Engineer: The target is a bacterial peroxidase-related enzyme: MTWIRTIPWDEAEGELRQAYDWQAASLGEPAEFTRLGSLYPPIVDERLRLYRTVEHCPSSLSPTERQLACYVTSLLNDTPHCGSGLRHKLLGLGLDPALLDAVEARPEEAATGDERLDAICGYAAVLTRSPGAVAEADLARLRSFGLDDLDLVDLNNLVAYYNYINRVANGLGLRTTLNPHEATHAVPPAP

The starting minibinder is: GRLTPDEAITVATRFAQGNVEGMAELLRQVAAEYGLSTDEALRRLREIQVARLARAIGDREEAERIVDEYMADLRPHVERAAREDEARARARR

This is the structural model for those sequences.
Amino acid sequence: MTWIRTIPWDEAEGELRQAYDWQAASLGEPAEFTRLGSLYPPIVDERLRLYRTVEHCPSSLSPTERQLACYVTSLLNDTPHCGSGLRHKLLGLGLDPALLDAVEARPEEAATGDERLDAICGYAAVLTRSPGAVAEADLARLRSFGLDDLDLVDLNNLVAYYNYINRVANGLGLRTTLNPHEATHAVPPAP
Amino acid sequence: GRLTPDEAITVATRFAQGNVEGMAELLRQVAAEYGLSTDEALRRLREIQVARLARAIGDREEAERIVDEYMADLRPHVERAAREDEARARARR
């Protein structure tokens, strides 16, 4: 249970109900995070739309690059709800659990064996922990690994969005981790 | 025991957390495990989500409209994942 009142799906009306129904098409039900905004329905709609927009940027960033940057962000912000969800997504994308354990142990110093991915995670870490310390040299490093300006905008938006939702979750008491093992006896996460 | 294909797809929706790229990969994995084509896996997913949403909102026609919007977002990612899997299989030969 979170620290504030939320409106359950069966009690939701109007635009809140529409947003809940829309998310349920993919997730099967409104997410706990989505319900955190339920007392002010416009924020629910705007967050869902922004997430979709951010996740569909046609940059050259791979799914792994996107989700791992968000994972580093959520780890540094100590946000177990978002972090556990991202871990499941990354396992679904085929990442080695040992690699994810290593990132979890040292998120500021992710060493994945891929220099481009390490640079992306490093940018996520600086933007999260010391946003005012980000310098042009940080972008130059990313460019040296082939990120163009659209890629940089995409990465920046994604990390900033996750910093926003990490704060929403933590600030309103959403600490529930996602439990893949309620369903794991049948479909294990990808190795 | 082993889950049915529909149960496995339902579990995949929970792991994907609404992310279409993740769902596409998980759906491809379920399809491979159960010997389903990509189109059959997508068809099963659609019917599962339509039935779940229709039960919740009491309007199957509206549920179909909303789910079909999601399916349209998902399909390109599933097709890309399938092409990549075929390429990996050819590389191993």
């Amino acid at each position: 249970m979170t620290w504030i009142r939320t409106i359950p799906w069966d009690e939701a009306e109007g635009e809140l109900r529409q947003a809940y129904d829309w998310q349920a098409a993919s997730l099967g039900e409104p997410a706990e995070f989505t319900r955190l905004g339920s007392l002010y329905p416009p924020i629910v709609d705007e967050r869902l739309r922004l997430y979709r927009t951010v996740e569909h940027c046609p940059s050259s960033l791979s799914p792994t690059e996107r989700q791992l940057a968000c994972y580093v962000t959520s780890l540094l912000n100590d946000t177990p709800h978002c972090g556990s969800g991202l871990r499941h997504k990354l396992l679904g994308l085929g990442l080695d659990p040992a690699l994810l354990d290593a990132v979890e142990a040292r998120p500021e110093e992710a060493a994945t064996g891929d220099e481009r991915l390490d640079a992306i995670c490093g940018y996520a870490a600086v933007l999260t922990r010391s946003p005012g310390a980000v310098a042009e040299a940080d972008l130059a490093r990313l460019r040296s690994f082939g990120l163009d300006d659209l890629d940089l905008v995409d990465l920046n938006n994604l990390v900033a969005y996750y910093n926003y939702i990490n704060r929403v979750a933590n600030g309103l008491g959403l600490r529930t981790t996602l439990n893949p093992h309620e369903a794991t006896h049948a479909v294990p996460p990808a190795p | 025991g082993r889950l049915t294909p529909d149960e496995a797809i339902t579990v995949a929706t929970r792991f994907a957390q609404g992310n279409v790229e993740g769902m596409a990969e998980l759906l491809r994995q379920v399809a491979a495990e159960y010997g389903l084509s990509t189109d059959e896996a997508l068809r099963r997913l659609r019917e599962i989500q339509v039935a779940r949403l229709a039960r919740a909102i009491g309007d199957r026609e509206e549920a179909e409209r909303i789910v079909d919007e999601y399916m349209a977002d998902l399909r390109p990612h599933v097709e890309r994942a399938a092409r990549e899997d075929e390429a990996r299989a050819r590389a191993r030969r």

Analyst: All structures and binding effects discussed here are computed predictions, not measurements.

Engineer: The first step is F15G+I57M. Binder Phe15 rests against target His88 and Pro180, and Ile57 against target Asp21. What happens?

Analyst: Predicted affinity is far lower, and no reliable binding pose emerges. Removing the Phe15 side chain may cost packing, but the two replacements cannot be judged separately. The starting design remains the incumbent.

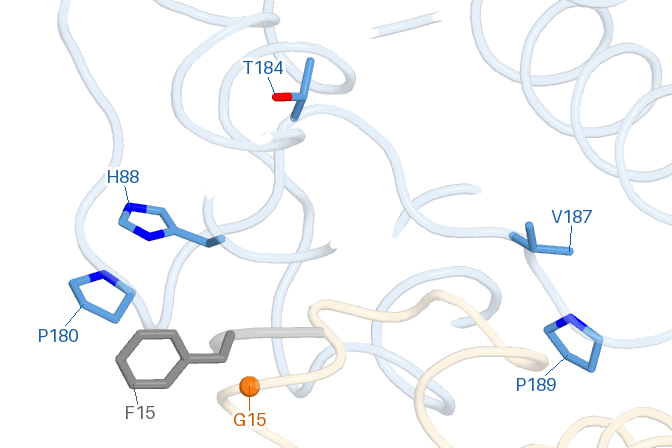
F15G near target His88 and Pro180, with the old side chain gray, the new residue orange and target residues blue. The close-ups each come from a single predicted structure, whose polar contacts are dashed; the text follows the consensus of the predictions, so the two can differ.

Engineer: What about E21T, in helix 2? Glu21 touches target Pro63 and lies close to target Glu55.

Analyst: This gives much higher predicted affinity and becomes the incumbent. Thr21 hydrogen-bonds to target Glu55 and packs against Arg66, while binder Gln17 gains a hydrogen bond to the target's Gly85 backbone. Trading repulsion between two acids for a hydrogen bond probably explains the gain.

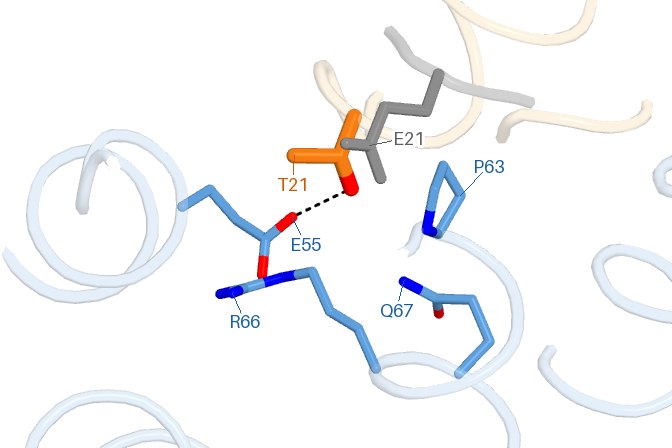
E21T beside target Glu55, Pro63 and Arg66.

Engineer: In this incumbent, Val11 touches target Ala186, and the loop residue Asn19 hydrogen-bonds to target Tyr51, Glu55 and Gln67. How does V11W+N19M fare?

Analyst: Far lower in predicted affinity. Trp11 finds no stable contact, and Met19 lies against the same polar residues without bonding to them. Losing those bonds is a plausible cause, though the tryptophan may contribute.

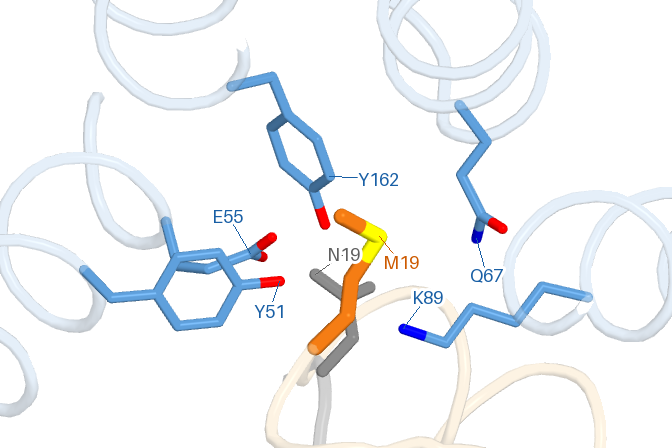
N19M among target Tyr51, Glu55, Gln67 and Lys89.

Engineer: L53A shortens a helix 3 leucine that sits on target Ala24 and Ala25. What follows?

Analyst: Predicted affinity drops sharply, leaving no dependable pose. Alanine probably cannot reach across to these small nonpolar residues as leucine does.

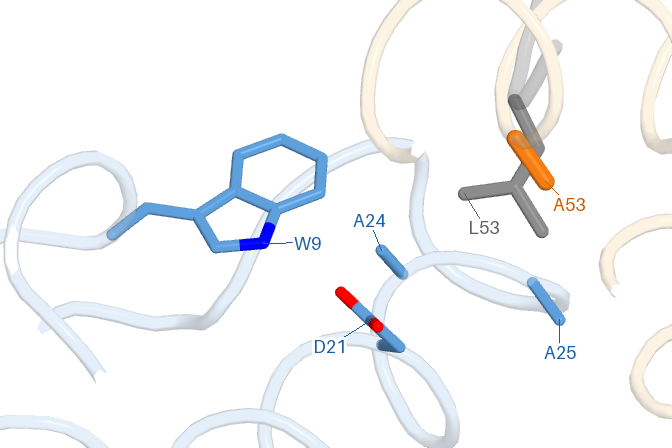
L53A near target Trp9, Ala24 and Ala25.

Engineer: And D73H? Asp73, in helix 4, forms a salt bridge with target Arg52 and a backbone hydrogen bond to target His56, packing against both.

Analyst: The replacement leaves predicted affinity much lower. His73 still touches Arg52, but the salt bridge and the His56 contacts are gone. A mostly neutral histidine is likely a poor substitute for a carboxylate facing arginine.

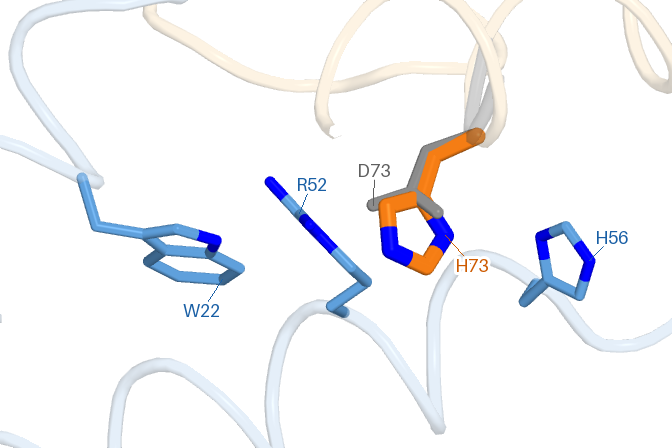
D73H beside target Arg52 and His56.

Engineer: Ile66, on the same helix, contacts target Asp21, Trp22 and Ala25. What does I66L do?

Analyst: Predicted affinity is higher, so Leu66 joins Thr21 in the incumbent. It keeps target Asp21 and Trp22 but loses Ala25, and binder Asn19 loses its bond to target Gln67. The contacts don't explain the gain; leucine's greater preference for helices might.

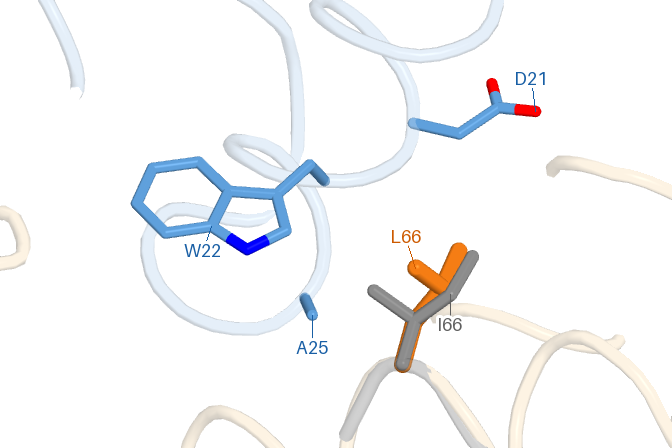
I66L against target Asp21, Trp22 and Ala25.

Engineer: Next is E69R+D73N. Glu69 hydrogen-bonds to target Trp22, while Asp73 holds target Arg52 and His56.

Analyst: Together they give far lower predicted affinity. Arg69 touches Trp22 without the hydrogen bond and brings positive charge near target Arg49. Asn73 touches His56 but has no salt bridge. Both changes plausibly suit this arginine-bearing surface poorly.

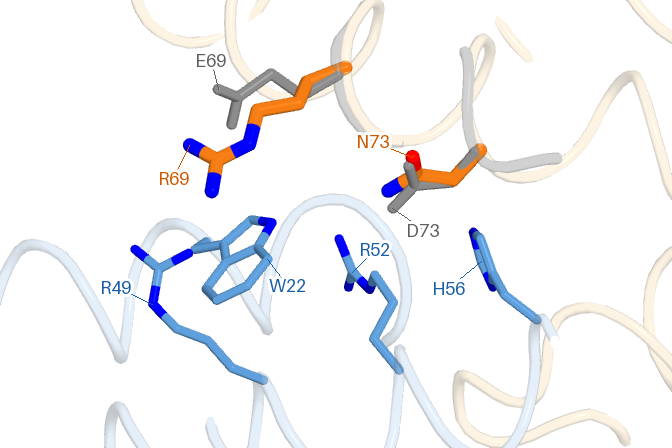
E69R+D73N near target Trp22, Arg49, Arg52 and His56.

Engineer: L53Y puts an aromatic ring where Leu53 meets target Ala24 and Ala25. How does it compare?

Analyst: Predicted affinity is much lower, and the binder cannot be placed with confidence. Tyrosine may be too bulky. Taken with the alanine result, this suggests a narrow size requirement.

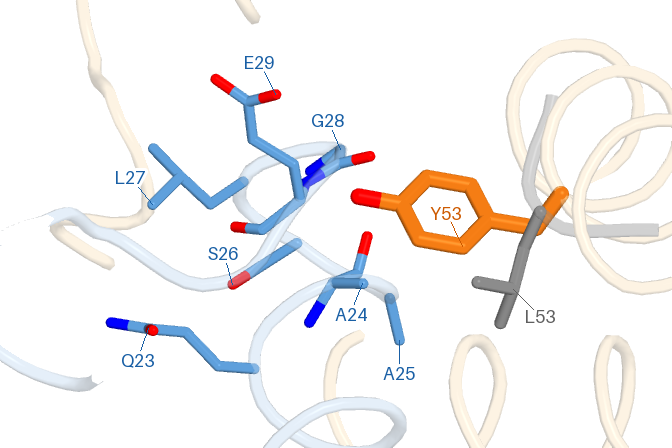
L53Y laid onto the earlier design's pose, near target Ala24, Ala25 and Ser26.

Engineer: What of F15Q, in helix 1? Phe15 currently lies against target His88 and Gly92.

Analyst: Predicted affinity is about the same, and the incumbent stays. Gln15 only grazes target His88, Lys89 and Gly92, so the aromatic ring appears dispensable.

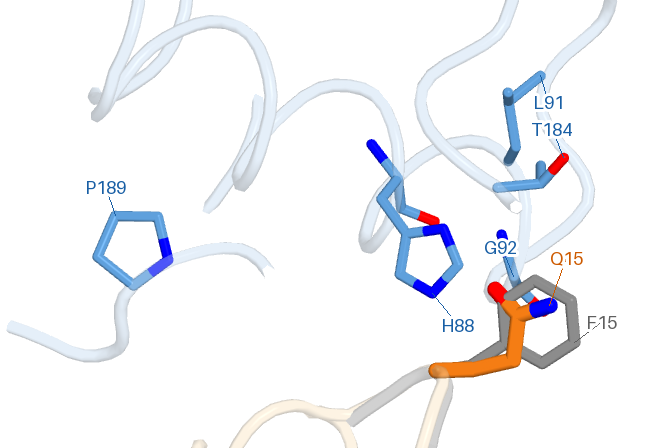
F15Q near target His88, Leu91 and Gly92.

Engineer: G22E adds a side chain in helix 2, where Gly22 makes only faint contact with target Pro63 and Leu93. The result?

Analyst: Lower predicted affinity. Glu22 reaches target Lys89 and Leu93, but forms no salt bridge. Placing an unpaired charge beside leucine may cost more than the packing returns.

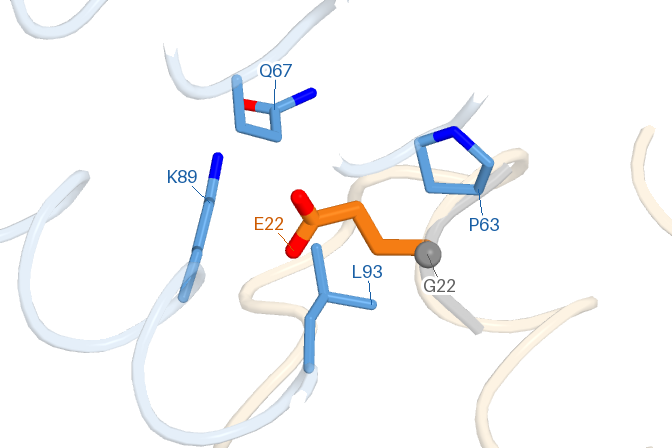
G22E beside target Pro63, Lys89 and Leu93.

Engineer: G22V+Q49L changes that glycine along with Gln49, which hydrogen-bonds from helix 3 to the backbone of target Ala25 and Ser26. What then?

Analyst: Predicted affinity rises, and both replacements enter the incumbent. Val22 packs against target Gln67 and Leu93. Leu49 hardly reaches the target, but binder Arg52 now bonds to the Ser26 backbone. Nonpolar filling beside Leu93 could be the benefit, although neither replacement is tested alone.

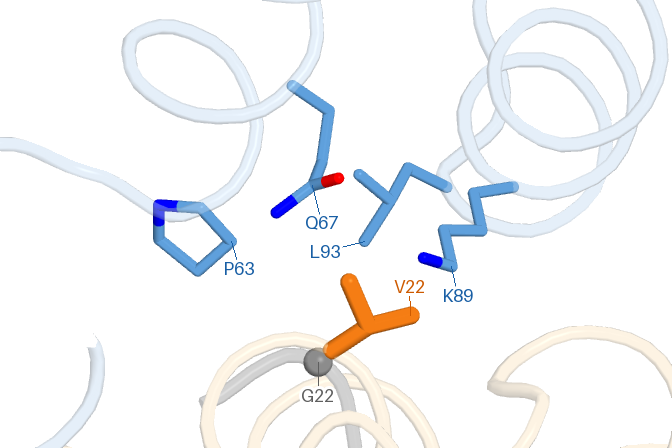
G22V beside target Gln67 and Leu93.

Engineer: Now N19T+R80T. Asn19 hydrogen-bonds to target Tyr51 and Glu55, and Arg80, in helix 4, just brushes target Ser59.

Analyst: That step sends predicted affinity far lower, with no trustworthy pose. Asn19 has more interactions to lose, making it the likelier cause, but the pair cannot establish that.

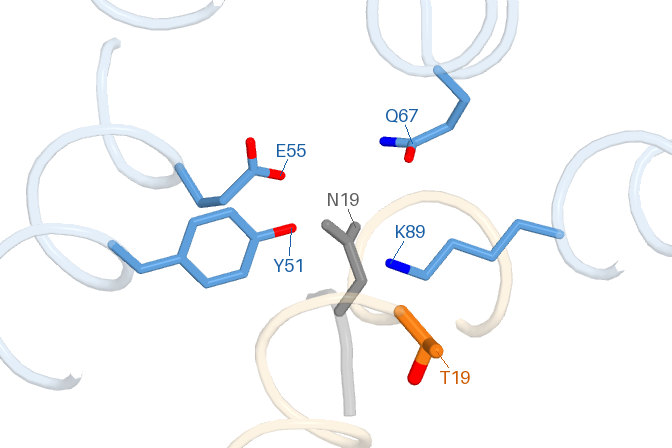
N19T laid onto the earlier design's pose, near target Tyr51 and Glu55.

Engineer: E25R reverses a charge in helix 2, where Glu25 leans on target Pro63 and Leu93. What is the effect?

Analyst: Predicted affinity falls steeply, and the pose becomes uncertain. Glu25 has no salt bridge to lose, so its contacts offer no clear explanation. Either arginine's size or its charge could matter.

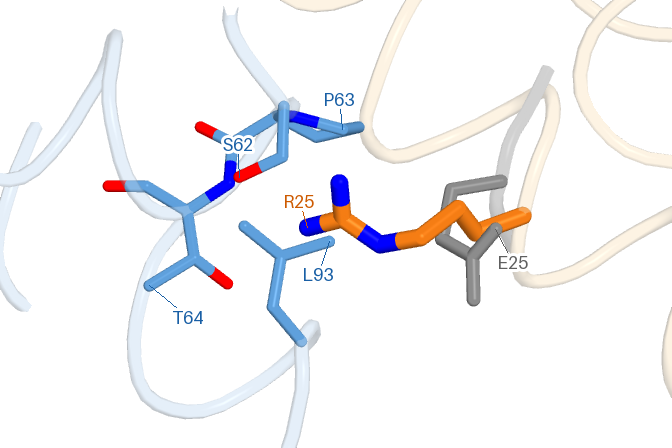
E25R laid onto the earlier design's pose, near target Pro63 and Leu93.

Engineer: How about F15V, with Phe15 now touching target His88, Gly92 and Thr184?

Analyst: Valine gives much lower predicted affinity. It holds no lasting contact, and the binder shifts on the target. A short, beta-branched side chain may lack the necessary reach or sit less comfortably in the helix.

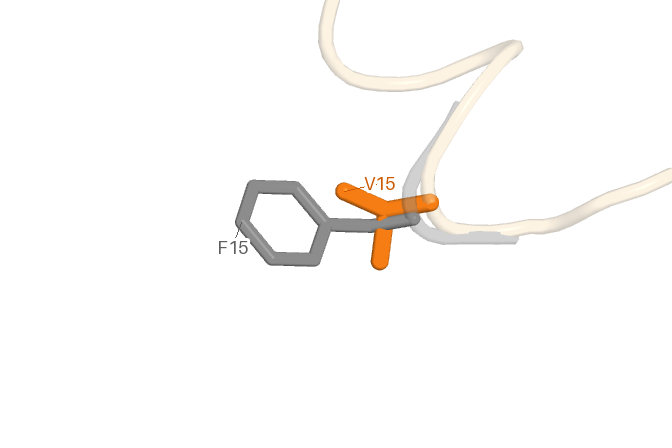
F15V, with the old binder laid onto the new pose and no target residue close enough to draw.

Engineer: N19S shortens the loop residue that bonds to target Tyr51 and Glu55, while keeping it polar. Where does that land?

Analyst: Far below the incumbent in predicted affinity. Ser19 makes no consistent contact with the target. This single replacement suggests that polarity is not enough, and that asparagine's length and amide geometry matter.

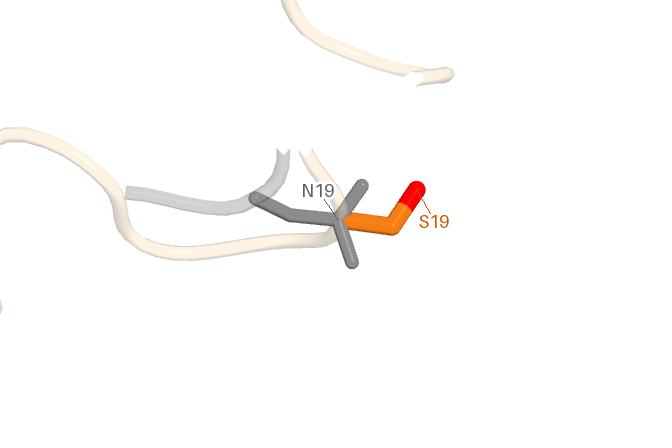
N19S, with the old binder laid onto the new pose and no target residue within drawing range.

Engineer: Consider F15R+R80W. Phe15 covers target His88, Gly92 and Thr184, while Arg80 skims target Ser59.

Analyst: Predicted affinity is lower. Arg15 makes only glancing contacts around the same patch, Trp80 settles against target Ser62 and Pro63, and binder Asp73 gains a hydrogen bond to target His56. The new charge or the new bulk could be responsible; the contacts don't say which.

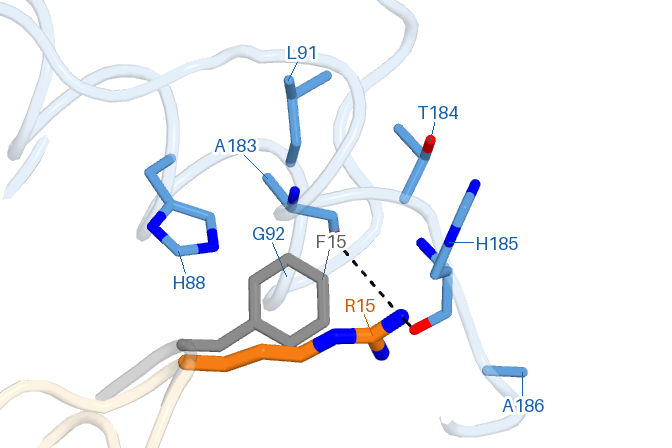
F15R near target His88, Gly92, Ala183 and Thr184.

Engineer: And F15L, replacing that same ring against target His88, Gly92 and Thr184?

Analyst: Predicted affinity is essentially unchanged, so Phe15 stays. Leu15 packs against target Thr184 and His185. Like glutamine, leucine is uncharged and reaches farther than valine, which may be why both are tolerated.

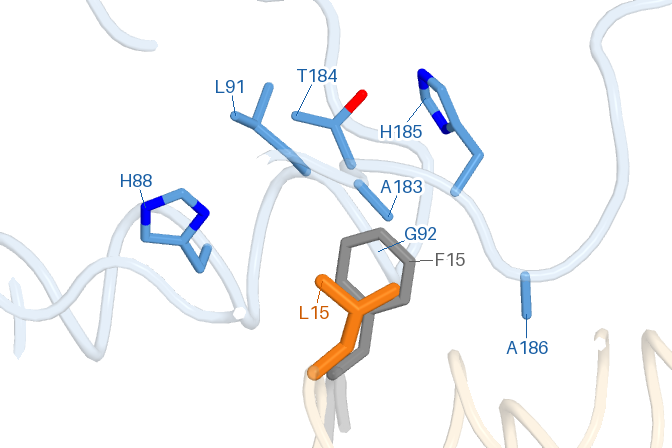
F15L near target His88, Thr184 and His185.

Engineer: D73E lengthens the acid that pairs with target Arg52 and contacts His56. What changes?

Analyst: Predicted affinity holds about level, and the incumbent keeps Asp73. Glu73 retains the salt bridge and packing but loses the backbone hydrogen bond. Alongside the histidine and asparagine variants, this points to negative charge as the important feature.

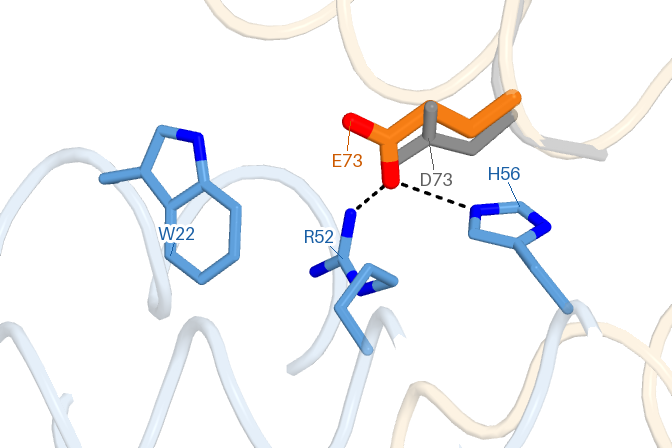
D73E beside target Arg52 and His56.

Engineer: Which design ranks best overall?

Analyst: The one carrying E21T+G22V+Q49L+I66L, with far higher predicted affinity than the start and a confidently modelled interface: GRLTPDEAITVATRFAQGNVTVMAELLRQVAAEYGLSTDEALRRLREILVARLARAIGDREEAERLVDEYMADLRPHVERAAREDEARARARR

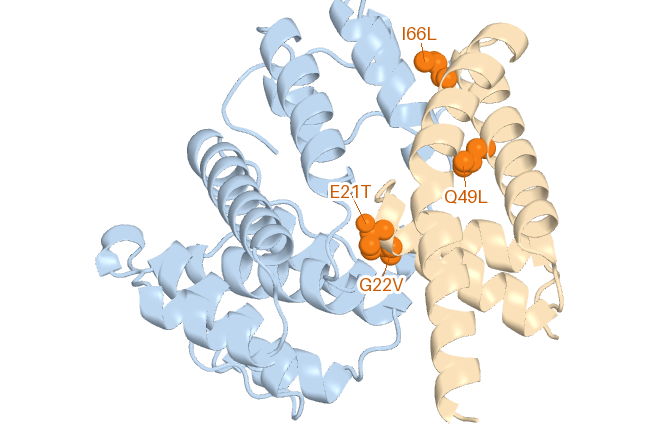
The final complex, with the target pale blue, the binder pale orange and side chains that differ from the start as orange spheres.

Engineer: So what does this target want from a binder?

Analyst: The predictions favor neutral hydrogen-bonding partners around target Glu55: threonine at binder position 21, and asparagine at 19, which also reaches target Tyr51. They favor an acid at 73, either aspartate or glutamate, facing target Arg52.

For packing, they prefer leucine at binder position 53 against target Ala24 and Ala25, and leucine at 66 against target Asp21 and Trp22. Valine at 22, beside target Leu93, is supported only in combination with binder Leu49. Position 15 accepts phenylalanine, leucine or glutamine, all uncharged and reasonably long.

On the binder, the predictions argue against glutamate at 21 or 22, serine at 19, valine at 15, arginine at 25, a much smaller or larger residue at 53, and removing the negative charge at 73.